A protein surface that sets exposed aromatic rings and valines beside glutamates poses two chemical problems at once: a binder must shield the nonpolar groups from water without burying charges unpaired. The site considered here, on a DUF2958 domain-containing protein from an uncultured Caudovirales phage, is such a surface, and the binder is a nanobody.

Target sequence: METQKAKRKHQLLTQEIKAKLQPLYNSEKHPEMEAIAQVKFFSPYSQWTWYAIEFDGVDTFWGLVDGFEMEYGYFSYSELEAVSVFGGVPAVERDCYWSPRPVKEIEAEILSRAVRV

Starting nanobody sequence: QVQLAETGGGLVQPGGARTLSCAASESVDKFLLMGWYRQAPGKPRELVAEILSDGSNYYGDSLKGRFTISRDNAANTVNLQMNNLAPEDTALYYCNAKLIGATGFRTYWGQGTQVTVSS

All structures and binding outcomes described here are predicted, and none is measured. Numbering runs sequentially along each chain, not by an antibody scheme, and residues belong to the nanobody unless assigned to the target.

In the starting model, Leu32 and Leu33 in CDR1 and Glu50, Leu52 and Tyr58 in CDR2 gather around the target loop bearing Val85 and Phe86. CDR3 reaches target Trp48, Trp50, Glu71, Glu79 and Val83. Each design is built from and compared with the best so far, called the reference.

The first design combines Leu33Ile and Glu50Asn, and predicted binding is reduced. In the reference, Leu33 rests on target Val85 and Glu50 hydrogen-bonds to the backbone of target Phe86. The variant cannot be placed reliably, but altered branching or a shorter, neutral side chain may fit this loop less well.

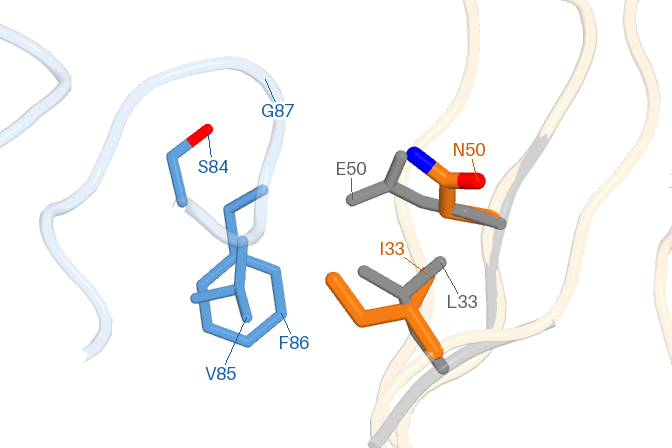
Leu33Ile and Glu50Asn are overlaid on the reference pose beside target Ser84 to Gly87, with old side chains gray, new ones orange and target residues blue. Only one of the repeated predictions is pictured each time, with dashes for its possible hydrogen bonds; the text follows the consensus of the predictions, so the two can differ.

With Leu52Met and, in CDR3, Ala102Tyr, predicted binding is reduced. Leu52 lies against target Val85 and Phe86, and Ala102 against target Glu71. No dependable pose emerges to show what their replacements do.

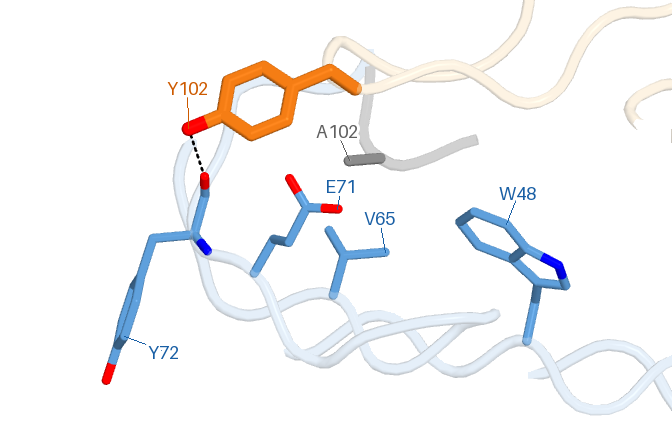
Ala102Tyr is shown with target Trp48, Val65, Glu71 and Tyr72.

Gly101Val and Ala102Arg, both in CDR3, greatly improve predicted binding. Where alanine met only target Glu71, arginine forms a salt bridge with it, lies along target Val65 and Gly73, and hydrogen-bonds to the backbone of target Tyr74. Its own backbone bonds to target Trp50, and Thr103 gains a backbone-to-backbone bond with target Ser76. Val101, like glycine, only grazes the target tryptophans, so arginine's long, charged side chain is a plausible explanation, though the changes are not separated. Both enter the reference.

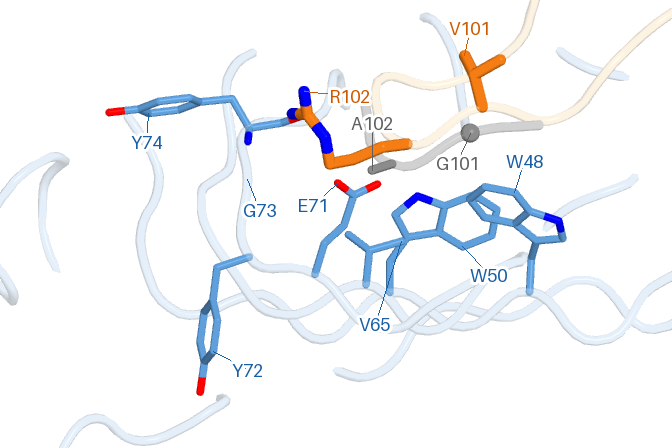
Gly101Val and Ala102Arg are shown with target Trp50, Val65, Glu71 and Tyr74.

Pairing Ser53Tyr in CDR2 with Phe105Val in CDR3 reduces predicted binding. Serine only brushes target Tyr45, whereas tyrosine contacts target Ser46 and hydrogen-bonds to target Gln47. Val105 still meets target Val83 but loses the backbone bond to target Glu79, so the new contacts apparently fail to offset the pair's costs.

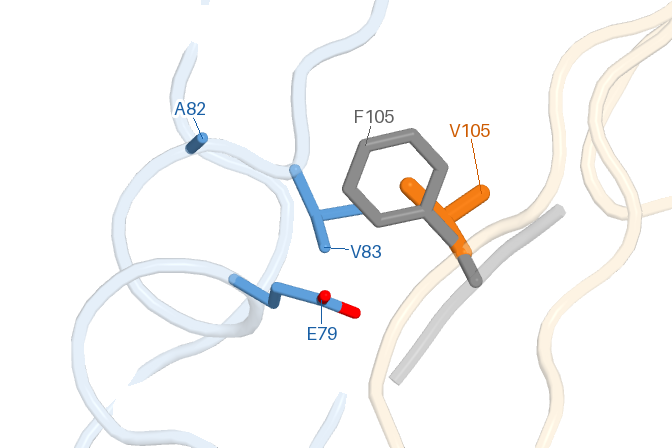
Phe105Val is shown with target Glu79, Ala82 and Val83.

When Val101Pro accompanies Phe105Asn, predicted binding is sharply reduced, and the complex is too uncertain to interpret. Proline may constrain the backbone next to Arg102, while asparagine would offer target Val83 a polar group in place of a ring.

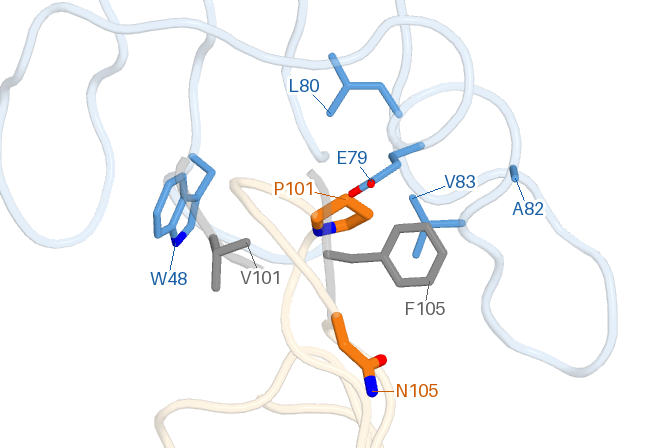
Val101Pro and Phe105Asn are overlaid on the reference pose near target Trp48, Glu79 and Val83.

Glu50Arg with Tyr58Lys leaves predicted binding greatly reduced. Both original residues engage target Phe86, through a bond to its backbone and through packing, respectively. No reliable pose is found, but two flexible cations seem poor substitutes for an acceptor and an aromatic ring.

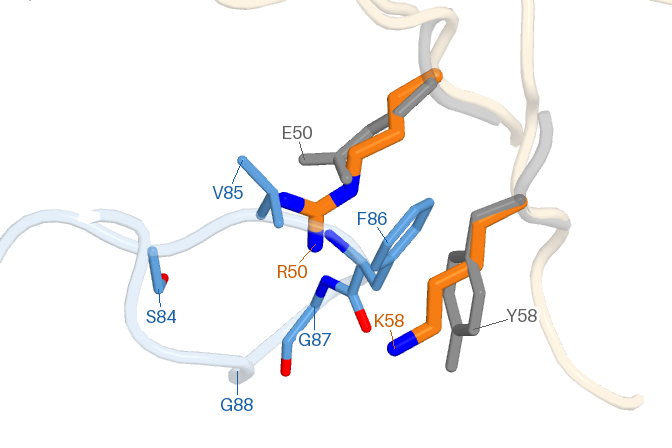
Glu50Arg and Tyr58Lys are overlaid on the reference pose beside target Ser84 to Gly88.

For Leu33Gln with Asn57Arg, predicted binding is strongly reduced. Glutamine merely skims the target loop where leucine sat against its Val85, and in CDR2 Arg57 loses asparagine's faint contact with target Phe86. The lost nonpolar packing is a likely contributor.

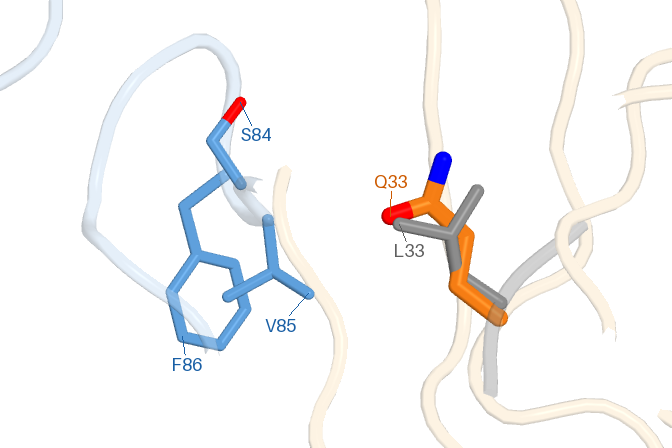
Leu33Gln is shown with target Ser84, Val85 and Phe86.

Lys30Trp in CDR1, made with Tyr58Thr, reduces predicted binding. Tryptophan settles against target Phe68, which lysine scarcely reaches in the reference, and threonine keeps tyrosine's contact with target Phe86. These contacts do not explain the decline.

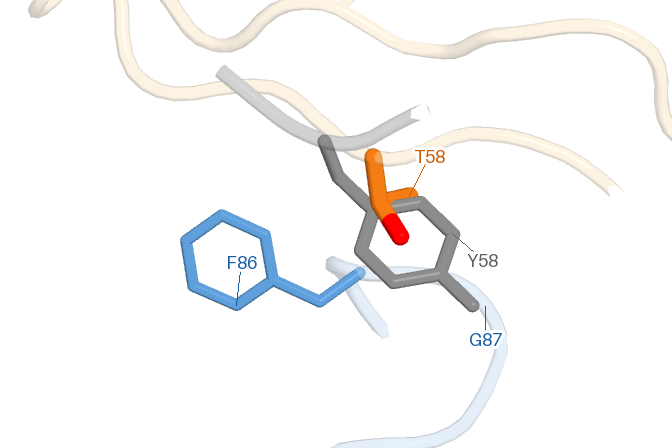
Tyr58Thr is shown with target Phe86 and Gly87.

With Thr103Ser and Phe105Ala in CDR3, predicted binding is improved. Serine preserves the backbone pairing with target Ser76 and adds a hydrogen bond to target Glu79, while Arg102 gains packing against target Tyr74. Alanine lacks phenylalanine's backbone bond to target Glu79 in this model but still touches target Val83, suggesting that the ring is dispensable. This design becomes the reference.

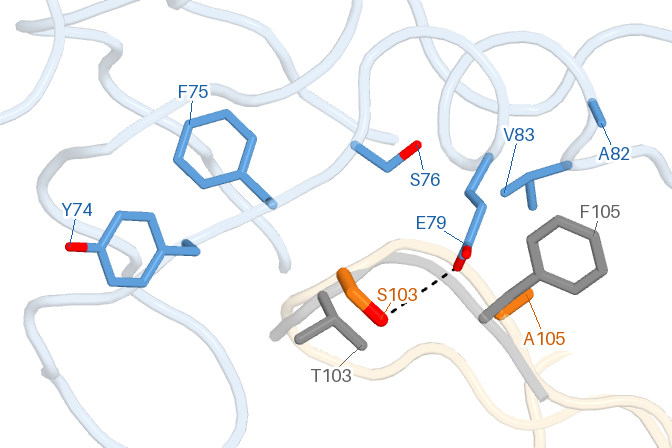
Thr103Ser and Phe105Ala are shown with target Tyr74, Ser76, Glu79 and Val83.

Ile100Leu and Ser103Lys, also in CDR3, improve predicted binding. Leucine covers target Trp48 and Trp50 as isoleucine did. Lysine keeps the backbone pairing with target Ser76, packs against that residue, and replaces serine's hydrogen bond to target Glu79 with a salt bridge. Matching a second acidic group may outweigh the loss of Arg102's packing on target Tyr74. Both changes are carried forward.

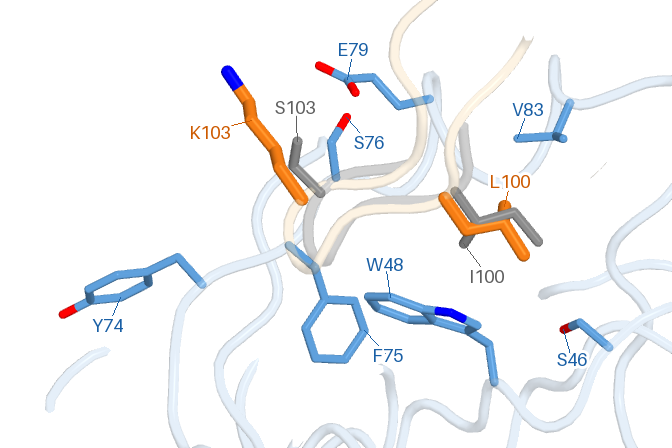
Ile100Leu and Ser103Lys are shown with target Trp48, Ser76 and Glu79.

Introducing Ser53Leu and Arg102Tyr reduces predicted binding. Ser53, which in this reference bonds to the backbone of target Tyr45, gives way to a leucine resting on target Ser46. Tyr102 covers much the same surface as arginine but loses the salt bridge to target Glu71 and the bond to target Tyr74's backbone. Packing appears not to substitute for these polar contacts.

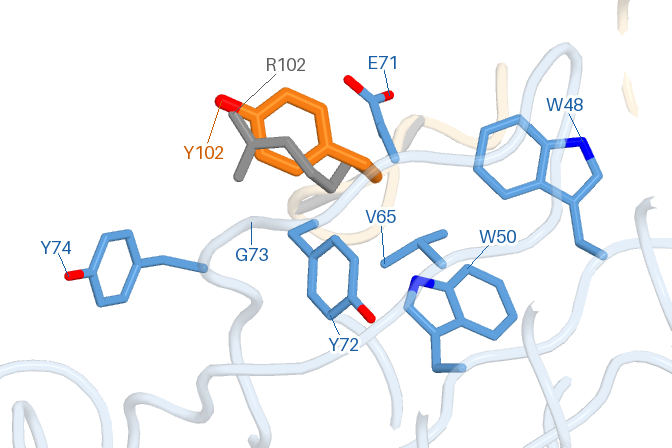
Arg102Tyr is shown with target Trp50, Val65, Glu71 and Tyr74.

When Arg102Tyr is paired instead with Leu33Tyr, predicted binding is greatly reduced. Position 102 loses the same polar contacts, and Tyr33 retains leucine's contact with target Val85. Leu47 and Glu50 now press on target Phe86, but Lys98 loses its bond to target Ser84's backbone and Lys103 its packing on target Ser76. The bulkier ring at 33 may shift the interface.

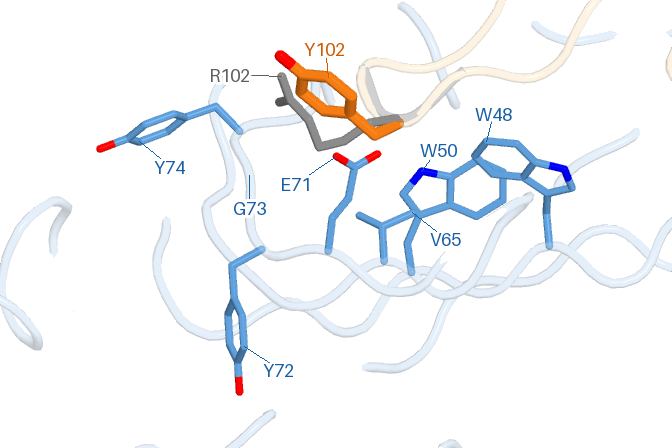
Arg102Tyr is drawn beside target Val65 and Glu71 to Tyr74.

Leu32Ala and Ser53Ala together sharply reduce predicted binding. Ala32 no longer reaches target Tyr45 or Val85, and Ala53 has no hydroxyl for the backbone of target Tyr45. Although Leu47 and Glu50 gain packing on the target loop, Lys98 loses its bond to target Ser84's backbone and Leu100 leaves target Trp50, suggesting that the disturbance spreads to CDR3.

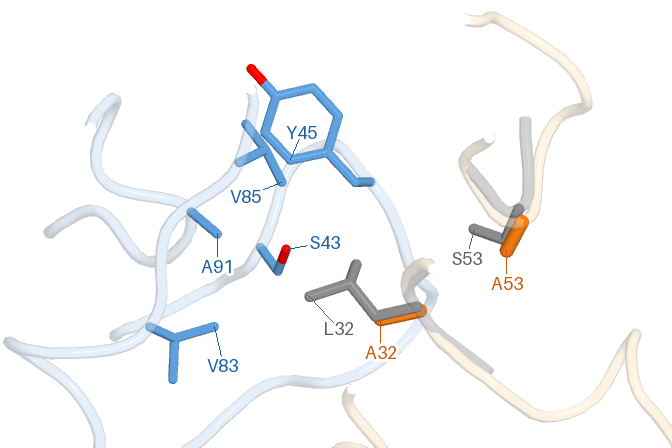
Leu32Ala and Ser53Ala are shown with target Tyr45, Val83 and Val85.

In the design carrying Ala105Arg and Arg106Ile, predicted binding is strongly reduced. In the reference, Ala105 touches target Val83 and its backbone again bonds to target Glu79, with which Arg106 forms a salt bridge. The variant's pose is unresolved, but isoleucine cannot make that bridge, and moving the charge one position along CDR3 apparently does not compensate.

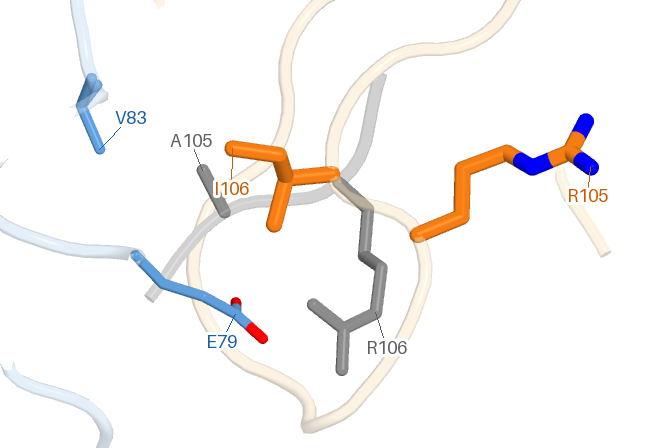
Ala105Arg and Arg106Ile are overlaid on the reference pose beside target Glu79 and Val83.

Combining Leu32Ile with Ala105Lys greatly reduces predicted binding and yields no trustworthy pose. Isoleucine may fit less well than leucine against target Tyr45 and Val85, and lysine would bring a charge to where alanine meets the nonpolar target Val83.

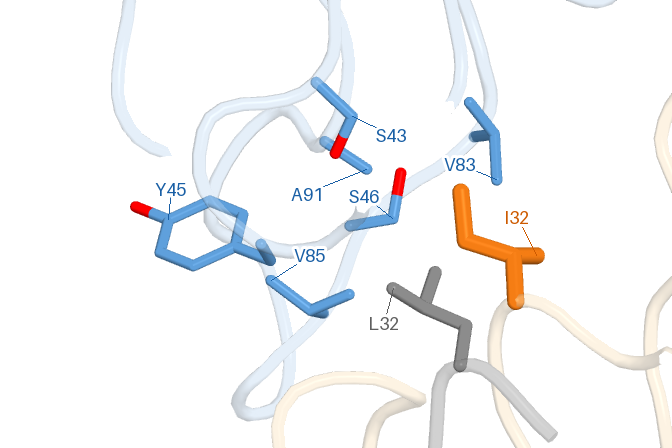
Leu32Ile is shown with target Tyr45, Val83 and Val85.

With Glu50Tyr and Gly104Lys, predicted binding is much reduced, and the nanobody's placement is uncertain. Tyrosine removes the carboxylate that bonds to target Phe86's backbone. Gly104 in CDR3 only skirts target Trp50, Glu79 and Leu80, but there may be little room for a side chain.

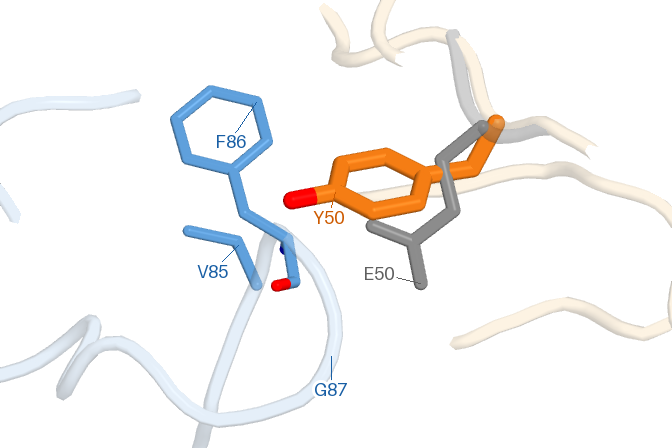
Glu50Tyr is overlaid on the reference pose beside target Val85, Phe86 and Gly87.

Ser53Gly with Gly104Lys sharply reduces predicted binding, again without a reliable pose. Glycine at 53 lacks the hydroxyl that serine offers target Tyr45's backbone. The shared Gly104Lys suggests that CDR3 depends on glycine's size or flexibility, although that change is never tested alone.

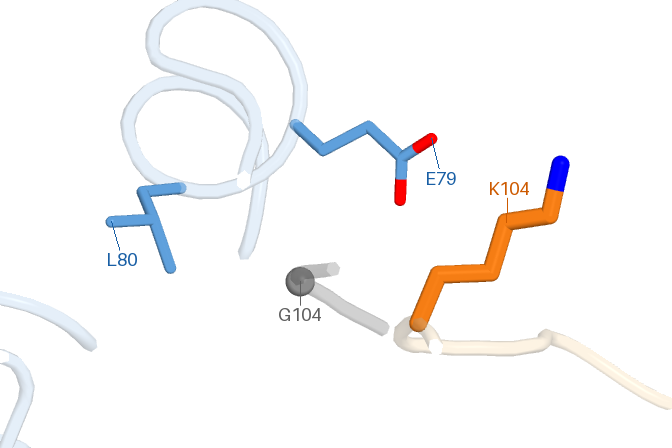
Gly104Lys is overlaid on the reference pose beside target Glu79 and Leu80.

The best design overall carries Ile100Leu, Gly101Val, Ala102Arg, Thr103Lys and Phe105Ala, all in CDR3. Its predicted binding is greatly improved over the start, and its interface is modelled with confidence.

Final nanobody sequence: QVQLAETGGGLVQPGGARTLSCAASESVDKFLLMGWYRQAPGKPRELVAEILSDGSNYYGDSLKGRFTISRDNAANTVNLQMNNLAPEDTALYYCNAKLLVRKGARTYWGQGTQVTVSS

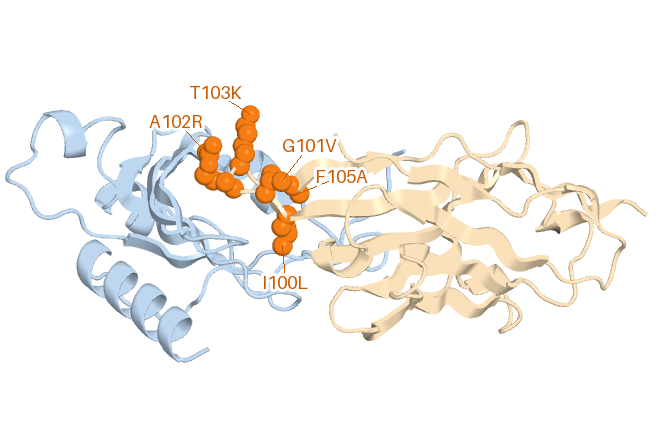
The final complex is shown with the target pale blue, the nanobody pale orange and side chains that differ from the start as orange spheres.

The predictions favor a binder that answers the target's glutamates with long cations: Arg102 for target Glu71, and Lys103 and Arg106 for target Glu79, supported by backbone bonds to target Trp50 and Ser76. They favor leucines on the nonpolar patches, at 100 against target Trp48 and Trp50 and at 32, 33 and 52 around target Val85, with Tyr58 on target Phe86. Glu50, Ser53 and Lys98 supply hydrogen-bond partners for the target's backbone, while small residues suit 104 and 105.

Because the changes come in pairs, these single-position preferences remain inferences. On that basis, the predictions argue against shortening, rebranching or enlarging the CDR1 leucines or making them polar, replacing Glu50 or Ser53, removing the charge at 102 or 106, and placing long cations at 104 or 105.